The tail terminator from Actinomycetes presented a mixed chemical problem: a surface of aliphatic side chains and exposed backbone, interspersed with acidic residues. A binder had to cover the nonpolar patches without leaving polar groups buried and unpaired. All structures and binding effects described here were computed, and confirming them would take experiments.

Target sequence: MNLAAVMDEVGSKLEKVPGLRVRAYNADSVAPPAAIVLLPEEITYDETYARGSDSMTLIVDVLVGKASDRASRTTLAEYADGSGVKSIKRTVDNSDSNRYRSCDTVTVRKCEFPVASMGGIEYLMASFHVDITGPGA

Starting 88-residue minibinder: SLGKLLQNFQRKMFDFLMGAPGSLHDIINDFMARFRREEGSTPPHEDLVRKINEVMRNYSDPFEIVARVNRLLIEHLQEYMDRERAAQ

The predicted pose of the binder on its target:
Amino acid sequence: MNLAAVMDEVGSKLEKVPGLRVRAYNADSVAPPAAIVLLPEEITYDETYARGSDSMTLIVDVLVGKASDRASRTTLAEYADGSGVKSIKRTVDNSDSNRYRSCDTVTVRKCEFPVASMGGIEYLMASFHVDITGPGA
Amino acid sequence: SLGKLLQNFQRKMFDFLMGAPGSLHDIINDFMARFRREEGSTPPHEDLVRKINEVMRNYSDPFEIVARVNRLLIEHLQEYMDRERAAQ
Repeated sequence: MNLAAVMDEVGSKLEKVPGLRVRAYNADSVAPPAAIVLLPEEITYDETYARGSDSMTLIVDVLVGKASDRASRTTLAEYADGSGVKSIKRTVDNSDSNRYRSCDTVTVRKCEFPVASMGGIEYLMASFHVDITGPGA
Repeated sequence: SLGKLLQNFQRKMFDFLMGAPGSLHDIINDFMARFRREEGSTPPHEDLVRKINEVMRNYSDPFEIVARVNRLLIEHLQEYMDRERAAQ
């Protein structure tokens, strides 16, 4: 499984979310709401008997906006929803209408809501755990 | 773990680009020191550190620095994965 290709492809799906700025690993100007695809914490090799499948969990962090802004809370809820045009899970999950070329399955498993403090200002974040399987060698 | 170390570093760089106070060079230097301490000084690890230092010397735009450093981290982890697969 090619890590850069998978991370790029996840990033390209995220770019379809209206109003979301995506920073896989190419720089441009950044302002909330913005997402970054992080490196996996761990990778599991040969998950199946056939030794042809690897798995990993990518983290997608989304900085939504200032916690004091009402619009930030609304946008956070839209990102975290399992459906809708702004749903991260709907946009990222693989399906017959949302296929991946770099891996076999992509499933948003979990969403957490950390709070970030930057310069004394609190920001709303969503942290999505994306389970990925793909060919090993 | 290596993955968590890399994720935390990516988060700090991302936060900096989004307006968190501090110095990007300090964030990167702190990472390299912690990376050497926790992962050791093998030739692949020294190669990553050398390449990161080259980026810091050759570029001044923080967005360019972060993009290039992120690419180096991805490449390093990919090489680690390839070695682990080959050892099975």

The starting design served as the first working design and met the target mainly through helices 1 and 4. All mutations refer to the binder.

## Candidate 1

p.Gln78Phe and p.Arg85Tyr altered helix 4, where Gln78 hydrogen-bonded to the backbone of target Leu3 and Arg85 formed salt bridges with target Asp46 and Asp54. Predicted affinity came out far behind the working design. No reliable binding geometry emerged, possibly because the aromatic rings could not replace those polar interactions.

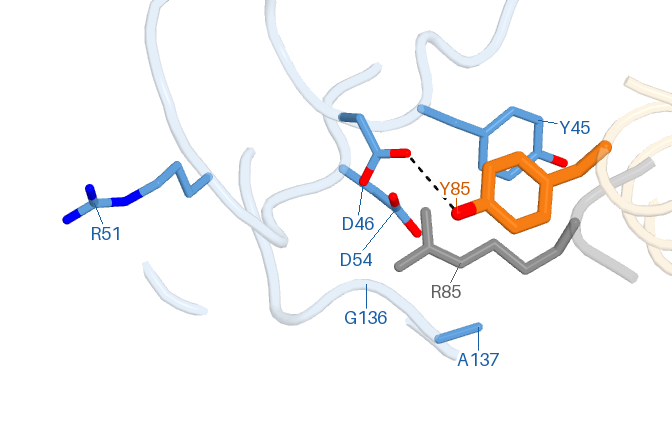
p.Arg85Tyr (old side chain gray, new orange) near target Tyr45, Asp46 and Asp54 (blue). Each close-up shows one of several predicted models, with close polar atoms joined by dashes; the description keeps to bonds found in a majority of the models.

## Candidate 2

p.Ala20Gln changed a loop residue touching target Met118, and p.Phe63Tyr a helix 4 ring lying along target Ala27 to Val30. Modelling suggested much poorer binding. Gln20 hydrogen-bonded to the backbone of target Ser117, but Tyr63 retained only Val30 and helix 1 lost contacts, suggesting a disturbed fit.

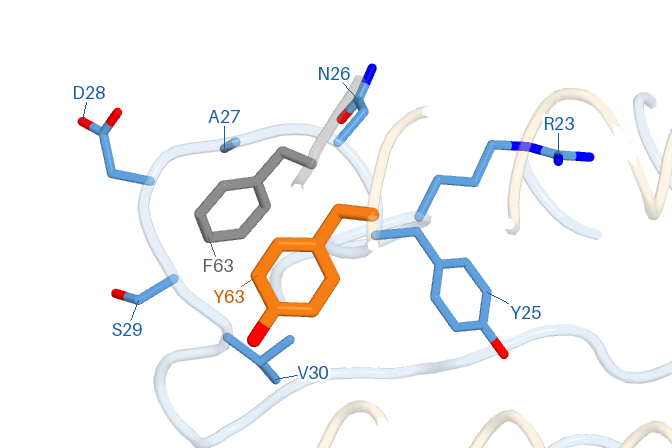
p.Phe63Tyr beside the target loop containing Ala27 and Val30.

## Candidate 3

p.Arg11His and p.Phe14Val replaced, in helix 1, the salt-bridge partner of target Asp61 and a ring covering target Ala34, Ile36 and Leu63. Versus the working design, the variant was predicted to bind far worse. His11 offered Asp61 only a hydrogen bond and Val14 reached only Ile36, so charge pairing and packing may both have suffered.

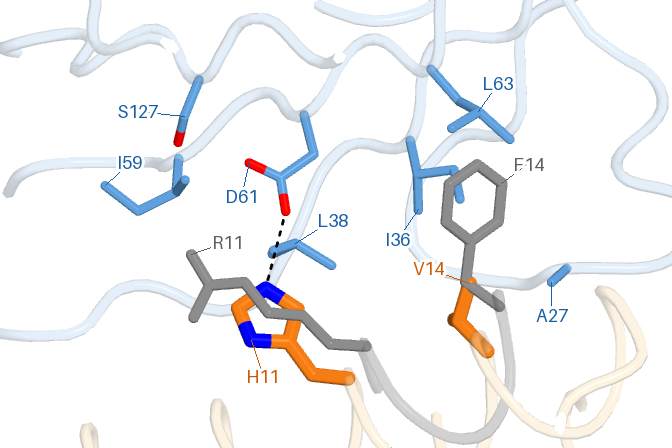
p.Phe14Val and p.Arg11His with target Ile36, Asp61 and Leu63.

## Candidate 4

p.Leu6Ile and p.Gln10Tyr changed two helix 1 residues resting on target Leu39, whose backbone also hydrogen-bonded to Gln10. Applied to the working design, they strongly disfavored predicted binding. The binder's placement became uncertain; a bulky ring may have been unable to stand in for the amide.

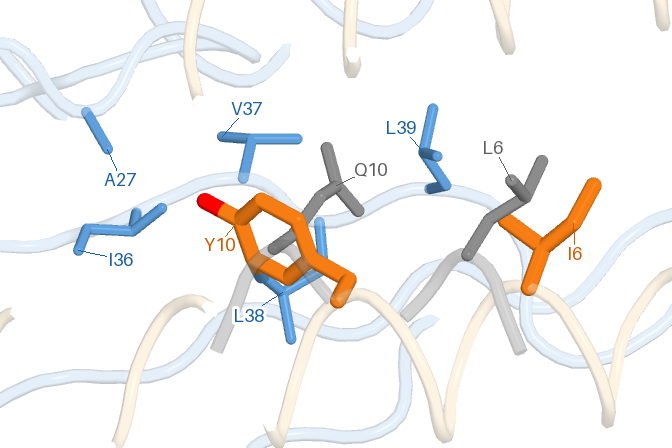
p.Gln10Tyr and p.Leu6Ile near target Leu38 and Leu39.

## Candidate 5

p.Val66Ala and p.Leu77Gln lay in helix 4. Val66 had no stable target contact, while Leu77 touched target Leu3, Leu39 and Pro40. The computed verdict was improved binding, and this became the working design. Gln77 kept Leu3 and Leu39, while Ala66 and binder Leu17 newly met target Tyr25. The smaller alanine may have made room for that ring, although neither mutation was tested alone.

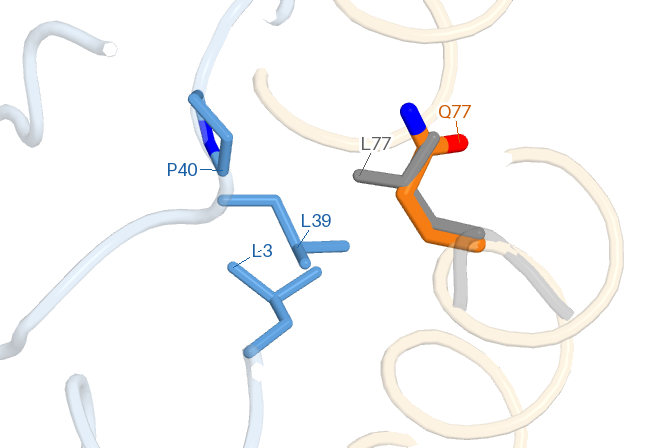
p.Leu77Gln with target Leu3, Leu39 and Pro40.

## Candidate 6

p.Phe14Asn and p.Leu17Arg removed helix 1 side chains that covered the target patch around Ile36 and target Tyr25, respectively. Predicted affinity fell far behind the working design. Asn14 kept only Ile36 of its patch, and binder Ala66 lost Tyr25. Arg17 found backbone hydrogen bonds but lay near target Arg23, where repulsion probably added a cost.

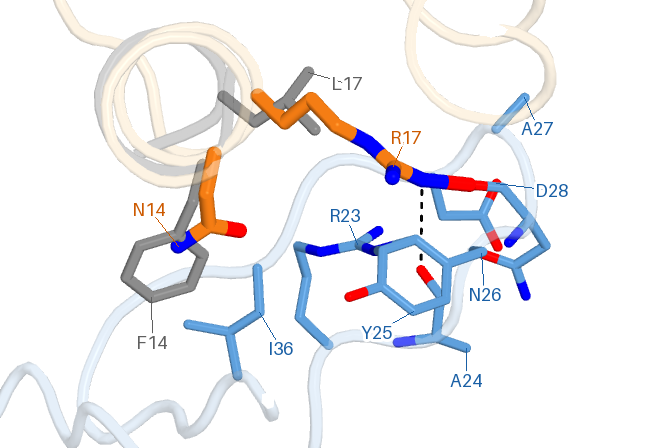
p.Phe14Asn and p.Leu17Arg near target Arg23, Tyr25 and Ile36.

## Candidate 7

p.Gln10Ile and p.Arg85His replaced the hydrogen-bond partner of the target Leu39 backbone and the salt-bridge partner of target Asp54. The calculation suggested much poorer binding and gave no dependable arrangement of the complex. Isoleucine cannot hydrogen-bond through its side chain and histidine is mostly neutral, so both links were plausibly lost.

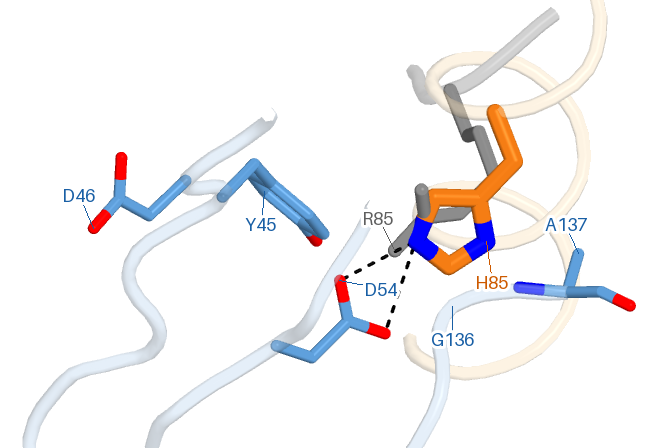
p.Arg85His near target Tyr45, Asp46 and Asp54.

## Candidate 8

p.Arg11Ala removed the side chain pairing with target Asp61 and touching Met125, while p.Pro21Gln changed a loop residue against target Gly119. The variant was expected to bind worse than the working design. Ala11 only grazed target Leu38, and Gln21 scarcely reached Gly119. As with histidine at position 11, the missing salt bridge was a likely contributor.

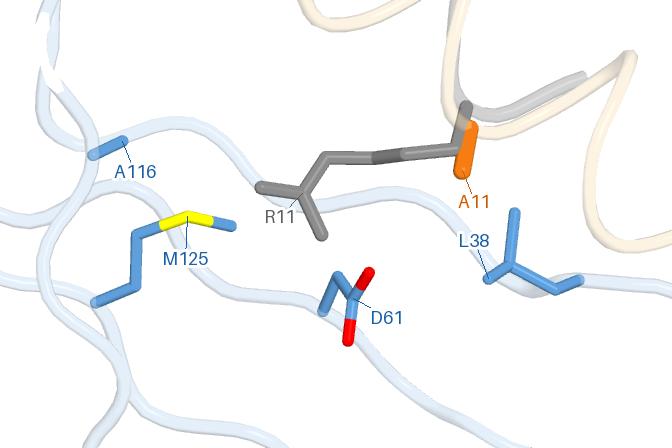
p.Arg11Ala with target Leu38, Asp61 and Met125.

## Candidate 9

p.Ser1Ala changed the N-terminal residue, which brushed target Glu41, and p.Arg85Phe replaced the partner of target Asp54. Together they strongly disfavored modelled binding. Ala1 made no lasting contact; Phe85 lay against target Tyr45 and Ala137 without the salt bridge. That loss probably mattered, despite a new bridge between binder Lys4 and Glu41.

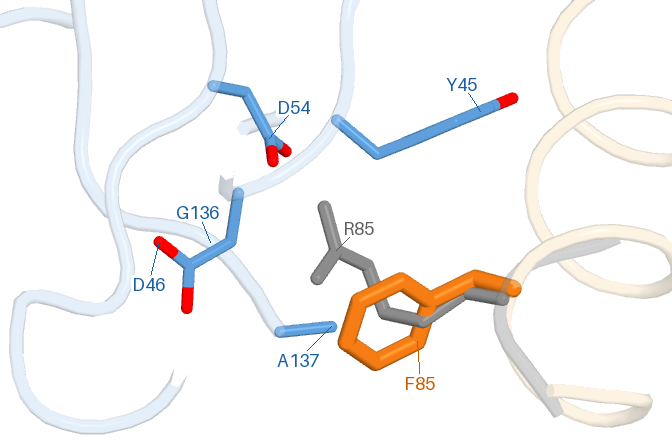
p.Arg85Phe near target Tyr45, Asp54 and Ala137.

## Candidate 10

p.Gln7Phe replaced a helix 1 amide hydrogen-bonded to the backbone of target Leu39, and p.Leu73Phe a helix 4 residue that grazed Leu39. The predicted verdict was greatly reduced binding. Phe73 remained peripheral, while Phe7 touched target Leu38, Glu41 and Ile59. This packing apparently did not offset the lost hydrogen bond and contacts shed by binder Leu6 and Phe14.

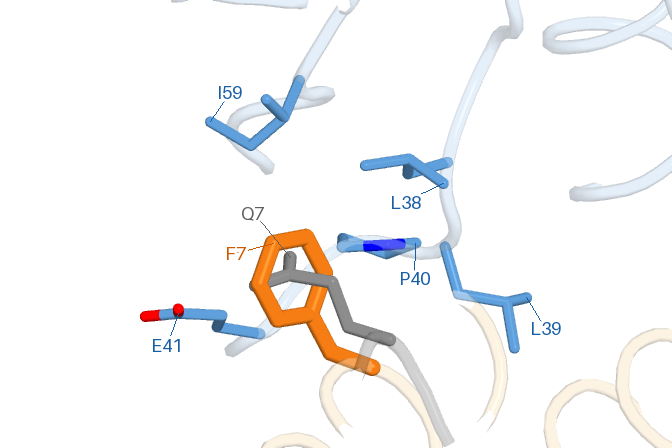
p.Gln7Phe with target Leu38, Leu39, Glu41 and Ile59.

## Candidate 11

p.Leu73Glu and p.Gln77Thr altered residues facing target Leu39; Leu73 touched it lightly, and Gln77 also reached target Leu3. Computed affinity came out far behind the working design, with no well-defined docking. A carboxylate beside nonpolar surface, or a β-branched residue within helix 4, could have been responsible.

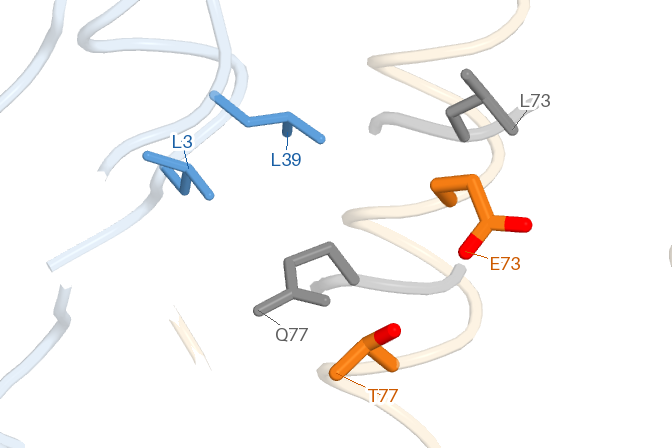
p.Gln77Thr and p.Leu73Glu near target Leu3 and Leu39.

## Candidate 12

p.Ser1Tyr and p.Gln10Asp changed a marginal contact with target Glu41 and the amide bonded to the target Leu39 backbone. Modelling pointed to much poorer binding. Tyr1 found no consistent partner, and Asp10 retained only target Leu38. Aspartate, shorter and unable to donate a hydrogen bond, probably could not do glutamine's job.

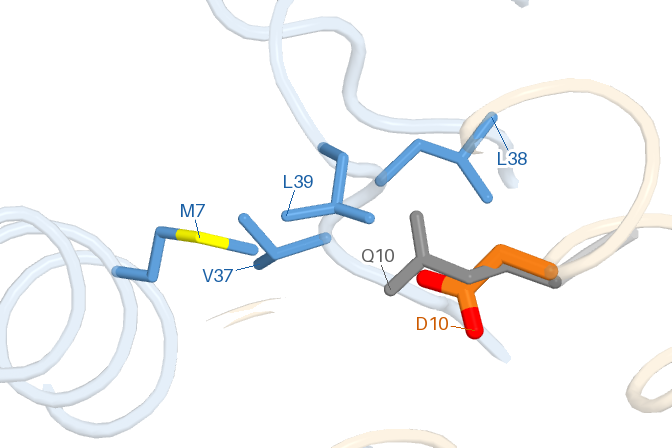
p.Gln10Asp with target Val37, Leu38 and Leu39.

## Candidate 13

p.Gln7Lys and p.Asp15Pro replaced helix 1 residues that engaged the target Leu39 backbone and target Met118, respectively. Versus the working design, predicted binding was far worse. Lys7 traded its hydrogen bond for a salt bridge with target Glu41, perhaps a poor exchange. Pro15 still touched Met118 but may have strained the helix.

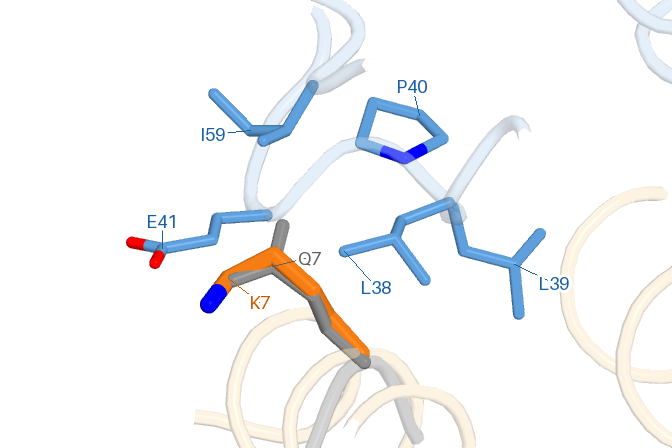
p.Gln7Lys with target Leu38, Leu39 and Glu41.

## Candidate 14

p.Phe14Arg and p.Phe63Gln removed rings covering the target Ile36 patch and target Tyr25, Ala27 and Val30, respectively. The pair was roughly binding-neutral in the prediction, and the working design stayed unchanged. Arg14 kept Ile36 and bridged to target Asp61, while Gln63 hydrogen-bonded to the Ala27 backbone. These polar links may have compensated for lost packing.

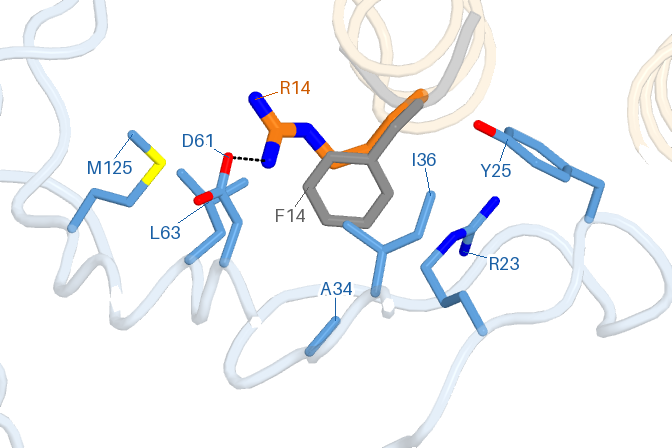
p.Phe14Arg with target Ile36, Asp61 and Leu63.

## Candidate 15

p.Tyr80His and p.Met81Trp lay in helix 4, where Tyr80 lacked a persistent target contact and Met81 touched target Leu3 and Ile43. The modelled verdict was improved binding, and both mutations entered the working design. His80 remained disengaged. Trp81 additionally reached target Pro40 and Met56, and both its backbone and binder Glu84 hydrogen-bonded to target Tyr45. Fuller packing by the indole was the likely explanation, though it was not isolated.

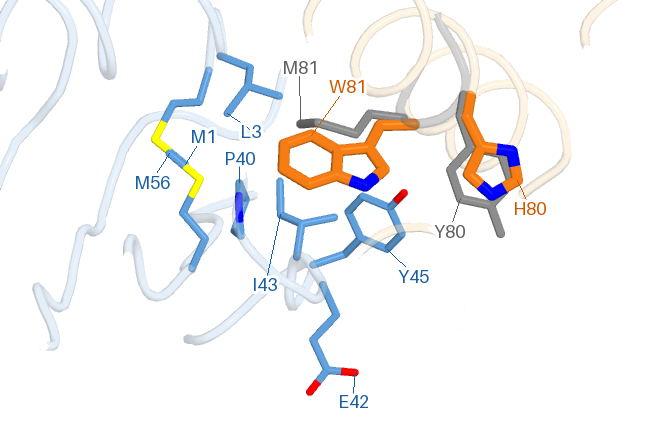
p.Met81Trp and p.Tyr80His near target Leu3, Pro40, Ile43 and Met56.

## Candidate 16

p.Ala20Gly trimmed the loop contact with target Met118, and p.Ile74Thr changed a helix 4 residue seated among target Leu3, Ala4, Met7 and Leu39. Expected affinity came out behind the working design. Gly20 hardly reached Met118 and Thr74 lost Met7, so reduced nonpolar coverage was a plausible cause.

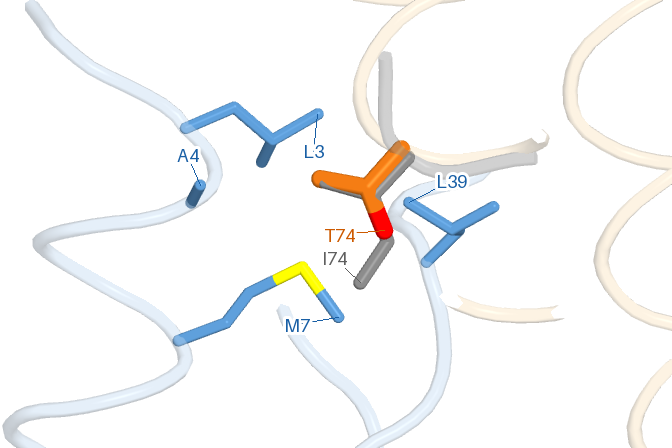
p.Ile74Thr with target Leu3, Ala4, Met7 and Leu39.

## Candidate 17

p.Gln10Ile replaced the amide bonded to the target Leu39 backbone, and p.Gln88Leu the C-terminal residue against target Tyr45. The calculation indicated much poorer binding. Leu88 kept Tyr45 and Ile10 still touched target Leu38 and Leu39, but the hydrogen bonds at position 10 vanished, suggesting that packing alone was insufficient there.

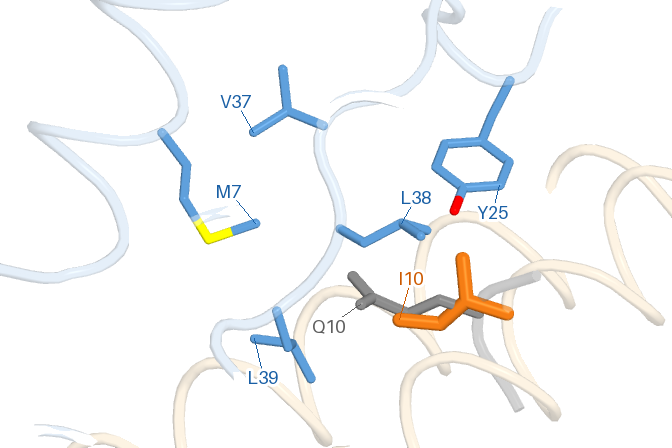
p.Gln10Ile with target Tyr25, Leu38 and Leu39.

## Candidate 18

p.Gln7Trp replaced the other amide bonded to the target Leu39 backbone, and p.Phe63Val the ring against target Tyr25, Asn26, Ala27 and Val30. The variant was predicted to bind worse than the working design. Trp7 touched only target Leu38 and Val63 only Ala27. Both seemed to have given up interactions without gaining polar replacements.

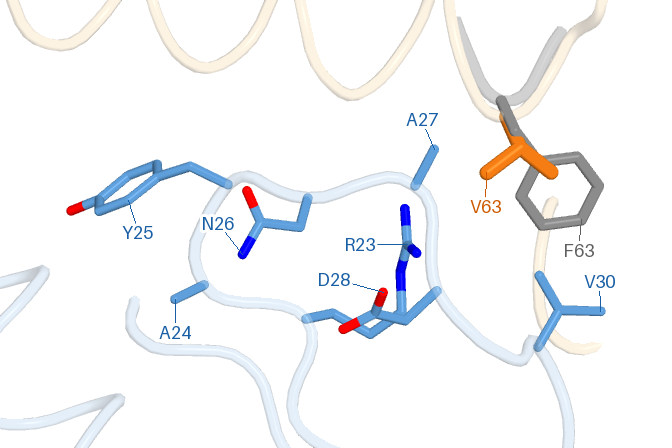
p.Phe63Val beside target Tyr25, Asn26, Ala27 and Val30.

## Candidate 19

p.Phe16Tyr and p.Met18Leu lay in helix 1. Phe16 had no regular target contact, whereas Met18 touched target Val30, Ala34, Leu63 and Met118. The pair was about neutral for computed binding and was not carried forward. Tyr16 stayed uninvolved, and Leu18 exchanged Met118 for target Ala31, apparently preserving comparable nonpolar coverage.

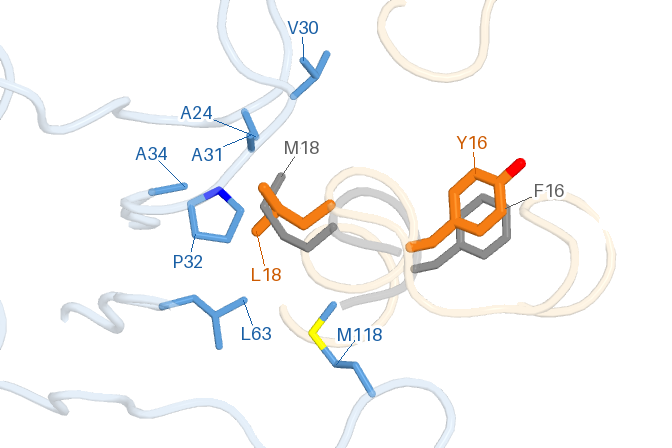
p.Met18Leu and p.Phe16Tyr near target Val30, Ala31, Ala34, Leu63 and Met118.

## Final design and site preferences

Candidate 15 was the best overall, carrying p.Val66Ala, p.Leu77Gln, p.Tyr80His and p.Met81Trp. It was predicted to bind far better than the starting design, with a confidently modelled interface.

Final sequence: SLGKLLQNFQRKMFDFLMGAPGSLHDIINDFMARFRREEGSTPPHEDLVRKINEVMRNYSDPFEIAARVNRLLIEHQQEHWDRERAAQ

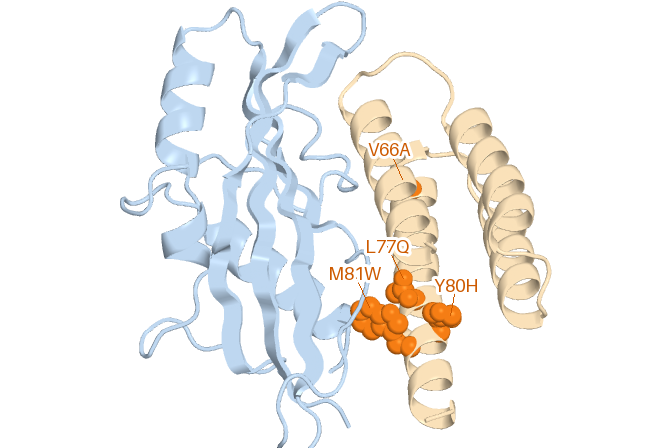
The final complex, with the target pale blue, the binder pale orange and mutated side chains as orange spheres.

Because mutations came in pairs, preferences at individual positions remained inferences. The predictions favored glutamine at binder positions 7 and 10, hydrogen-bonding to the target Leu39 backbone, and arginine at 11 and 85, pairing with target Asp61 and Asp54. Every candidate that replaced one of these fared worse.

Between these polar anchors, the predictions favored nonpolar coverage: binder Trp81 among target Leu3, Pro40, Ile43 and Met56, Ile74 against the target's N-terminal helix, and Leu17 with a small Ala66 around target Tyr25. Binder position 18 accepted methionine or leucine. Phenylalanine suited positions 14 and 63, where the only tolerated alternative was an arginine and glutamine pair that made new polar contacts. The predictions argued against shrinking buried side chains without compensation, trading polar anchors for extra packing, and placing proline within helix 1 or positive charge beside target Arg23.